# Side-chain replacements in a minibinder for a DUF86 protein

The starting design is a 94-residue helical minibinder that lays its second helix against a largely helical surface of its target, a DUF86 domain-containing protein from Neisseriaceae.

Target sequence: MKIDRRQDYLSHIRKAAQNAIDFNQGLLLSDFLADERTQQATVMSLLIVGEAAAKLVNDYPEFTEANAHIPWHSMRGMRNRIAHGYFDIDWTVVWQTVQTALPDLLDKLVDVRGLK

Starting design: QKKKEKKKKILLDLLQALKELKEEVAEALFEEENSSSNSSNETQDEYDELAFEIFLLSKQVKSALKNKNFDEEKIARWEKILIKIISKFEKLKQ

Computed backbone of the complex, before any changes:
Amino acid sequence: MKIDRRQDYLSHIRKAAQNAIDFNQGLLLSDFLADERTQQATVMSLLIVGEAAAKLVNDYPEFTEANAHIPWHSMRGMRNRIAHGYFDIDWTVVWQTVQTALPDLLDKLVDVRGLK
Amino acid sequence: QKKKEKKKKILLDLLQALKELKEEVAEALFEEENSSSNSSNETQDEYDELAFEIFLLSKQVKSALKNKNFDEEKIARWEKILIKIISKFEKLKQ
Repeated sequence: MKIDRRQDYLSHIRKAAQNAIDFNQGLLLSDFLADERTQQATVMSLLIVGEAAAKLVNDYPEFTEANAHIPWHSMRGMRNRIAHGYFDIDWTVVWQTVQTALPDLLDKLVDVRGLK
Repeated sequence: QKKKEKKKKILLDLLQALKELKEEVAEALFEEENSSSNSSNETQDEYDELAFEIFLLSKQVKSALKNKNFDEEKIARWEKILIKIISKFEKLKQ
């Protein structure tokens, strides 16, 4: 019997995205670039978002197709981009993701269809 | 005033190009998923990374337009990023 993990994965996405935003609240880019602890916490949060999105796309393709307004492939791409360059992470890209992409993602996650 | 309107025009053109590219990448991903067994996961991963890069750049351009913050250095950087995205996409389509 398969356990439905969609709500669990969505919960992980929402929490990790919010955590990354919260960790960086009130910081300037220069603060972020000098703060290794916040950098590491932020990257971990982004990897969680991308991994959970990958699980949803791979395991629940009908669900992700029904919710095409949510950028599933961009979230997987984010994880791949970070994982492929973890020895040479572009911290400006990480910062920009938190500042501009994650708020948009959370807004889109308010409207999820087919969870029953 | 005139310089500000020129920068705004450049940003609007960037956003339109990104919108078109987003649709092309989405179509390519759909075709890749419907391809025969010759499709590779590496190609899907590269299209996913393009989708992320397009999405991120789009959000930065939209934010600059909303805030009316027309920084010449950022705009030039965004233009270079768009060119790289297009080049990468063209290579993937071969």

At the middle of that helix, the binder's F52 and F55 rest on the target around S74, M78, T97 and A101. The binder's D48 and E53 form salt bridges with the target's R76 and R81, and its K59 pairs with the target's D104.

All structures, and all verdicts on whether binding rises, falls or holds, come from computation rather than measurement. Each trial modifies the template, meaning the best design so far.

## L29I and E53D

Should L29I with E53D be considered a gain-of-binding variant? Yes, it is predicted to gain binding. In the first helix, I29 leans on the target's H73 as leucine did, while the shorter D53 keeps the salt bridge to the target's R81. Such similar contacts do not explain the gain, and neither replacement can be credited alone. Both enter the template.

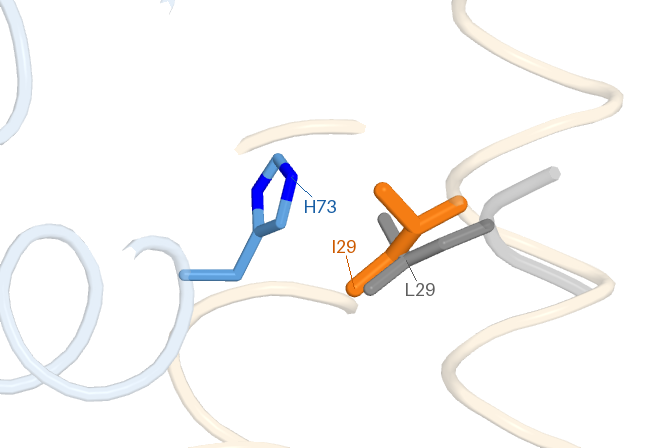
L29I beside the target's H73, with the old side chain gray, the new one orange and target residues blue. Here and below, any dashes link polar atoms that lie close in one sampled model; the text follows the consensus of the predictions, so the two can differ.

## E49Q

Does E49Q help or hurt? It hurts predicted binding. The binder's E49 lies against the target's N80 and R81 and hydrogen-bonds to H84, whereas glutamine keeps only the R81 contact. The two side chains are almost the same size, so the negative charge probably matters beside this arginine and histidine. E49 stays.

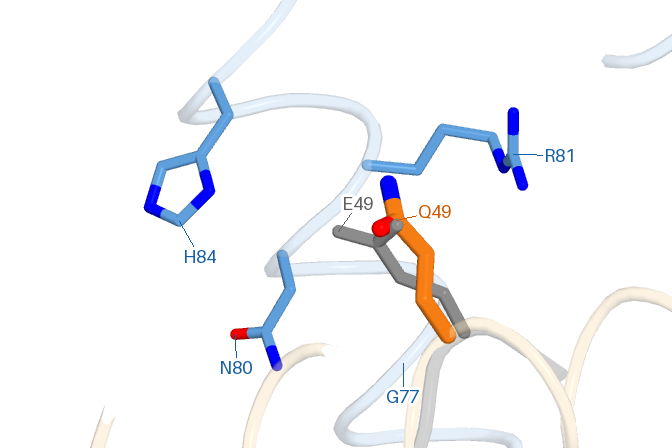
E49Q with the target's G77, N80, R81 and H84.

## A26L, E33S and N38K

If we swap in A26L, E33S and N38K, does the binder hold onto the target any differently? Not really; modelled binding is much as before. L26 just grazes the target's H73, S33 gives up glutamate's faint contacts with the target's V57, H73 and R76, and loop position 38 stays clear of the interface. None is kept.

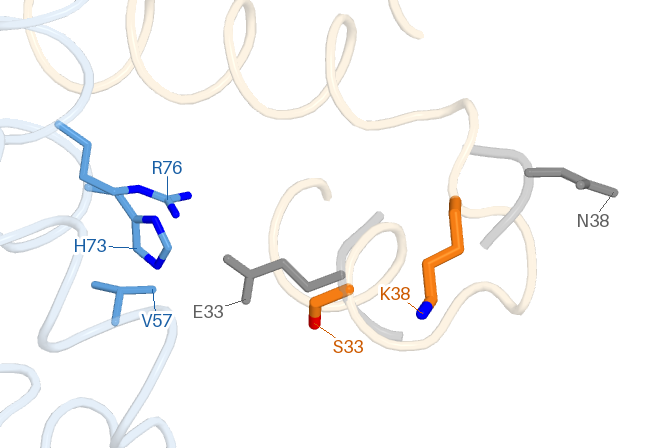
E33S and N38K with the target's V57, H73 and R76.

## A51E and D53R

Is A51E with D53R expected to gain binding? No, the prediction is a large loss. E51 keeps the backbone hydrogen bond to the target's S74 but loses alanine's fit against H73. R53 replaces a salt bridge to the target's R81 with two positive charges side by side. Either could be costly, and both are discarded.

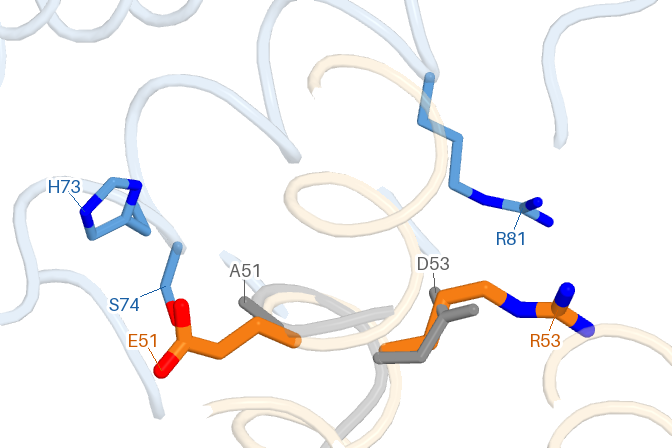
A51E and D53R with the target's H73, S74 and R81.

## D48Y, D53E and F55L

Do D48Y, D53E and F55L help or hurt? They hurt predicted binding badly, and the variant has no reliable placement from which to read new contacts. Tyrosine cannot reproduce D48's salt bridge to the target's R76, and leucine offers less surface than F55 to the target's P71, S74 and A101. D53E merely restores the starting residue, making it the least likely cause. The template stands.

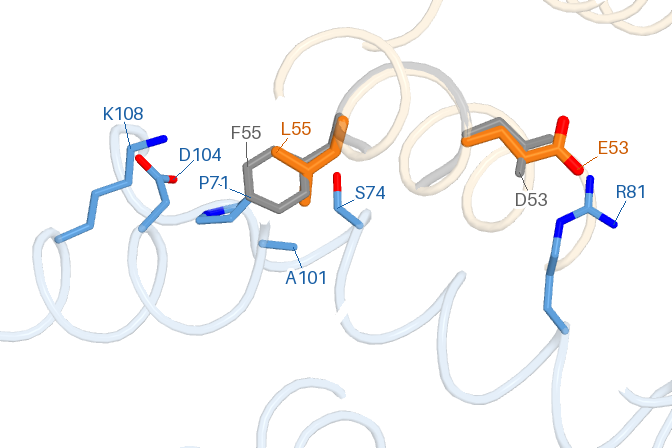
F55L and D53E, laid onto the template's pose, with the target's P71, S74, R81, A101, D104 and K108.

## K59E, Q60Y and K88E

With K59E, Q60Y and K88E swapped in, does the binder hold on differently? Yes, its predicted hold is far weaker, and where it sits becomes uncertain. In the template, K59 pairs with the target's D104, Q60 hydrogen-bonds to the target's Q96, and K88 in the third helix lies near the target's R81. Two charge reversals and a bulky ring arrive together, so the cause cannot be singled out. All are dropped.

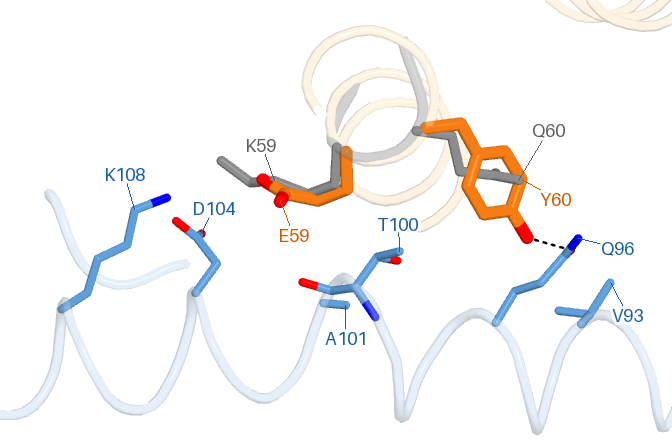
K59E and Q60Y with the target's V93, Q96, T100, A101, D104 and K108.

## F55L and L56M

Does F55L with L56M count as a gain-of-binding variant? No, computed binding falls sharply. F55 spans the target's P71, S74, A101 and D104, but leucine reaches only S74. M56 keeps the contact with the target's Q96 and adds T97. The loss of the broad ring is the likelier cause, though it is not tested alone. Neither is retained.

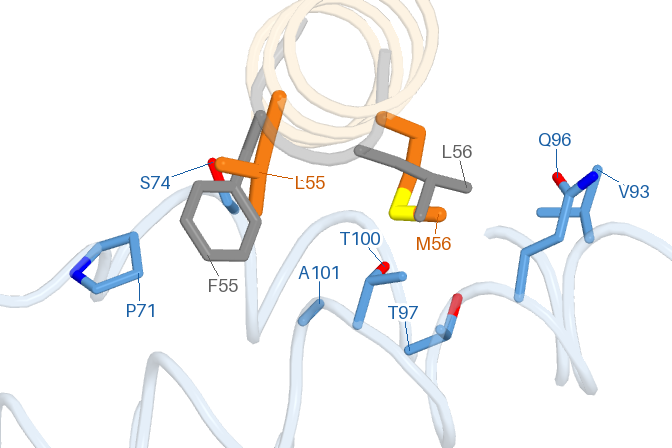
L56M and F55L with the target's P71, S74, V93, Q96, T97, T100 and A101.

## F55W

Does F55W help or hurt? It helps predicted binding greatly. Tryptophan still covers the target's P71, S74 and A101, extends to L105 and forms a hydrogen bond to D104. Its larger ring appears to fill this mostly nonpolar patch better, while supplying an NH donor that phenylalanine lacks. The gain belongs to this single replacement, and W55 joins the template.

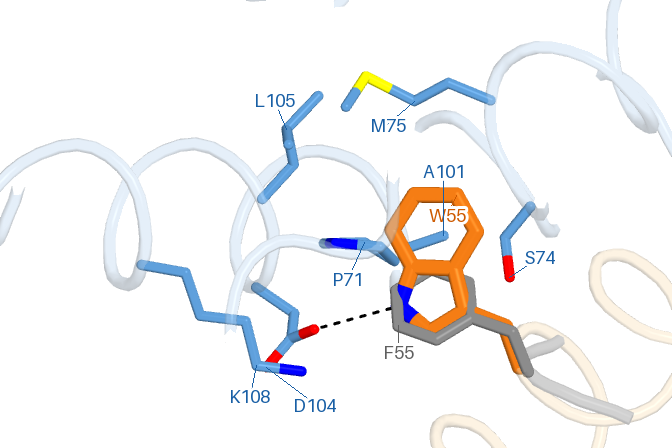
F55W with the target's P71, S74, M75, A101, D104, L105 and K108.

## D48N, D53H and K59E

If we introduce D48N, D53H and K59E, does the hold on the target change? Not really; it is predicted to stay about level. N48 still touches the target's R76 but loses the salt bridge and the hydrogen bond to H73. H53 only brushes the target's R81, and E59 puts a negative charge beside the target's D104 while adding contact with A101.

These salt bridges therefore seem dispensable, at least with W55 present. The result also suggests that K59E alone does not account for the earlier loss with Q60Y and K88E. The template is unchanged.

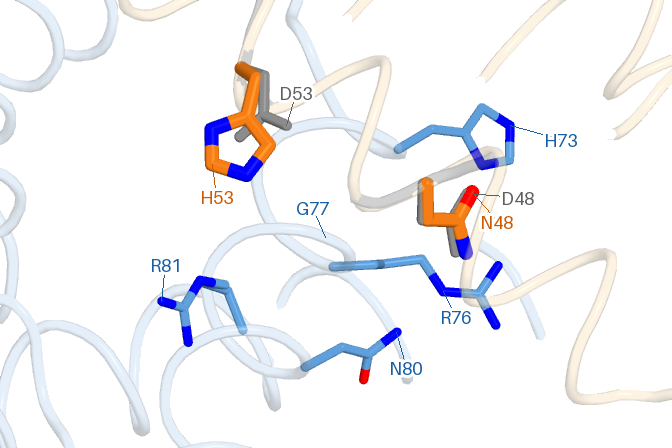
D48N and D53H with the target's H73, R76, G77, N80 and R81.

## D45E and A51V

Should D45E with A51V be considered a gain-of-binding variant? No, it suffers a large predicted loss. The longer E45 reaches the target's N80 and hydrogen-bonds to H84, and V51 keeps alanine's contacts with the target's H73 and S74. The binder's I29, however, loses touch with H73. These contacts say little about so large a drop, though branched valine may crowd a spot suited to alanine. Both are left out.

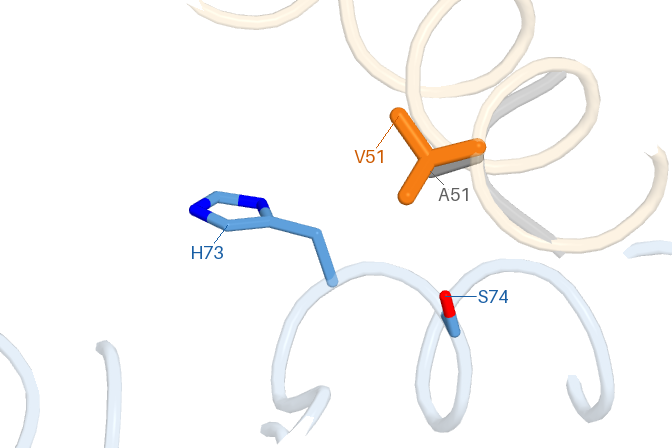
A51V with the target's H73 and S74.

## F52Y, K59S and S63H

Do F52Y, K59S and S63H help or hurt? Together they help, by the prediction. Y52 stays against the target's S74, G77, M78 and V93, losing R81 but hydrogen-bonding to T97. S59 trades lysine's salt bridge for hydrogen bonds to the target's T100 and the backbone of A101, and removes a positive charge near K108. H63 reaches the target's T100, which serine did not.

The added hydrogen bonds plausibly suit this threonine-bearing face, but the credit is shared. All three pass into the template.

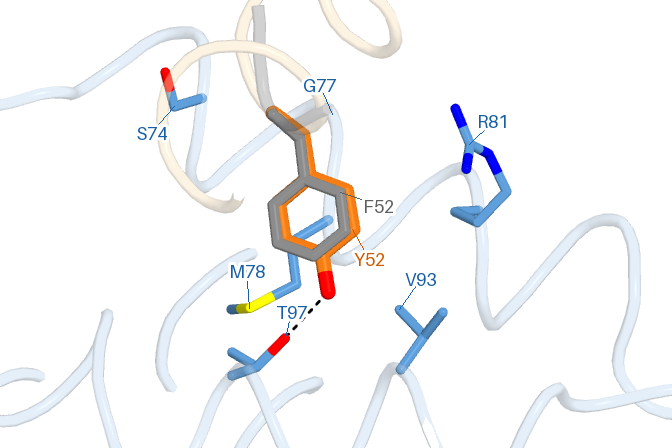
F52Y with the target's S74, G77, M78, R81, V93 and T97.

## E5G, A26L and R77E

If we swap in E5G, A26L and R77E, does the binder hold on any differently? Not really; the computed hold is similar. The binder's positions 5 and 77 make no lasting contact with the target before or after. L26 now settles against the target's H73, with no evident benefit. None is carried forward.

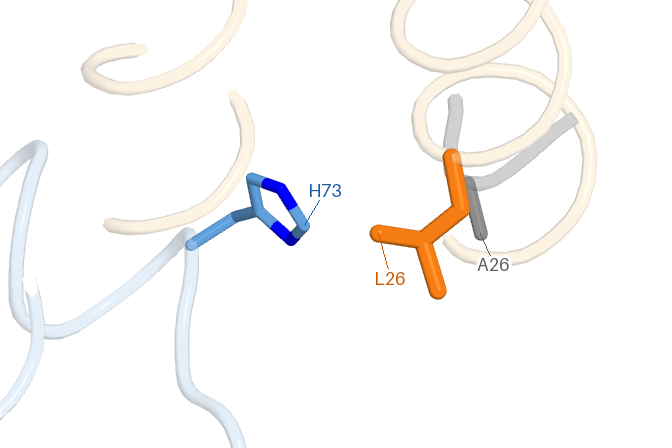
A26L with the target's H73.

## E33D, L56P and H63F

Is the variant with E33D, L56P and H63F expected to gain binding? No, it is predicted to lose binding. D33 lacks the hydrogen bond that E33 now makes to the target's H73, while F63 meets the target's T100 as histidine did. P56 only skims the surface where leucine rested on the target's Q96 and T97.

Proline may also distort the main binding helix, which would fit the neighboring W55 losing its hydrogen bond to the target's D104. The template keeps its residues.

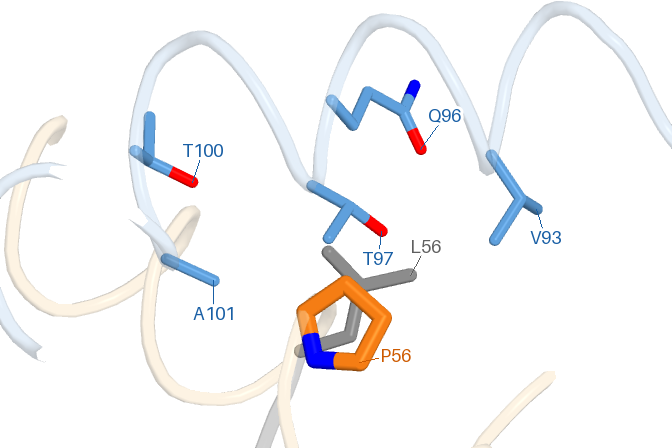
L56P with the target's V93, Q96, T97, T100 and A101.

## A28E

Does A28E help or hurt? Neither, in the prediction. This first-helix position stays off the target as alanine or glutamate, so the new charge has no partner there. A28 remains.

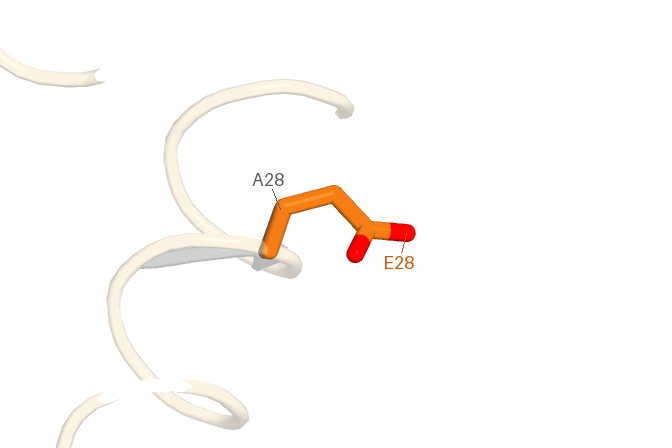
A28E, with no target residue near enough to draw.

## N34K

With N34K swapped in, does the binder hold on differently? Not really; modelled binding is about the same. Neither asparagine nor the longer, positive lysine engages the target from this first-helix site. The template keeps N34.

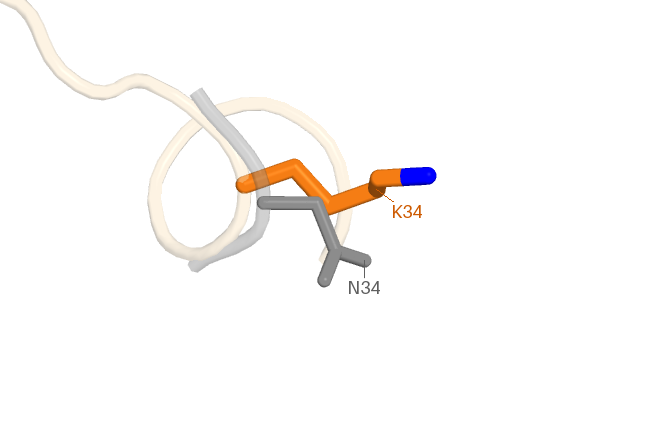
N34K, with no target residue within drawing range.

## E27A

Should E27A be considered a gain-of-binding variant? No, it is predicted to be neutral. E27, also in the first helix, has no steady partner on the target, and alanine finds none. The replacement is not adopted.

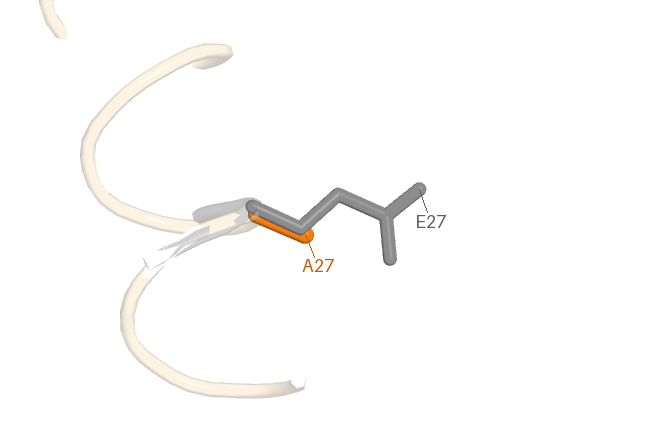
E27A, with no target residue close enough to show.

## F30K

Does F30K help or hurt? Neither; computed binding hardly moves. F30 only brushes the target's E65, and lysine forms no lasting pair with that glutamate despite its opposite charge. F30 stays.

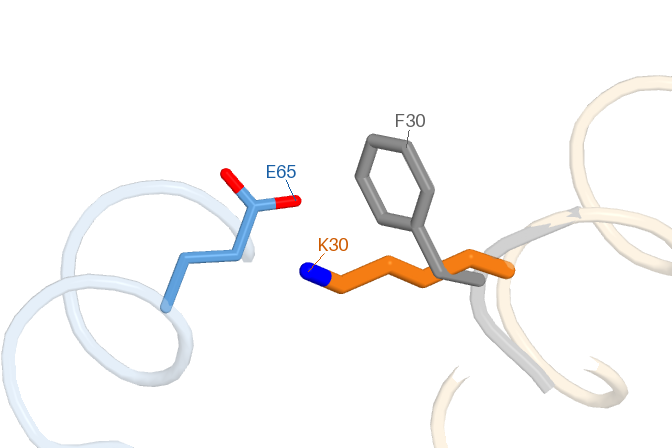
F30K with the target's E65.

## The resulting design

The best design overall carries L29I, F52Y, E53D, F55W, K59S and S63H. Its predicted binding is far better than that of the start, and its interface is modelled with confidence.

Final design: QKKKEKKKKILLDLLQALKELKEEVAEAIFEEENSSSNSSNETQDEYDELAYDIWLLSSQVKHALKNKNFDEEKIARWEKILIKIISKFEKLKQ

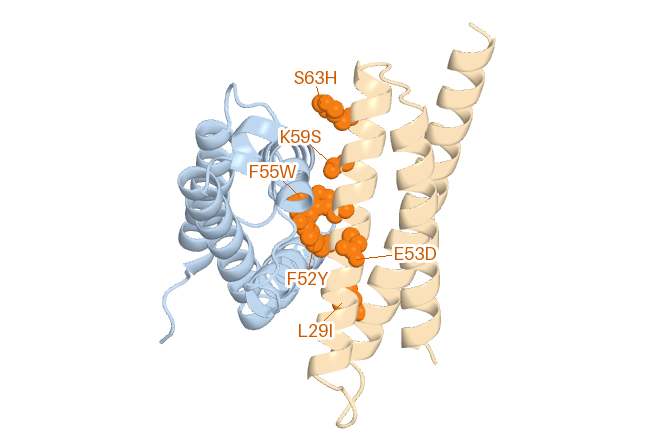
The whole final complex, with the target pale blue, the binder pale orange and side chains that differ from the start as orange spheres.

## What this target wants from a binder

The predictions favor an unbroken second helix with large aromatic side chains at its center. The clearest preference is tryptophan at binder position 55, covering the target's P71, S74, M75, A101 and L105 and hydrogen-bonding to D104. Tyrosine at 52, a small hydroxyl side chain at 59 and histidine at 63 are favored as a group, engaging the target's T97 and T100.

Toward the helix's start, the predictions favor glutamate at binder position 49, facing the target's N80, R81 and H84. Aspartates at 48 and 53 complement the target's R76 and R81, although those salt bridges appear less essential. Alanine is the safest choice at 51, close against the target's H73 and S74. The binder's I29 and E33 also meet H73, but most changes tried in the first helix have little predicted effect.

The predictions argue against glutamine at binder position 49. They also suggest avoiding leucine at 55, larger residues at 51, arginine at 53, proline at 56 and tyrosine at 48 or 60, though each of these is tested only alongside other replacements.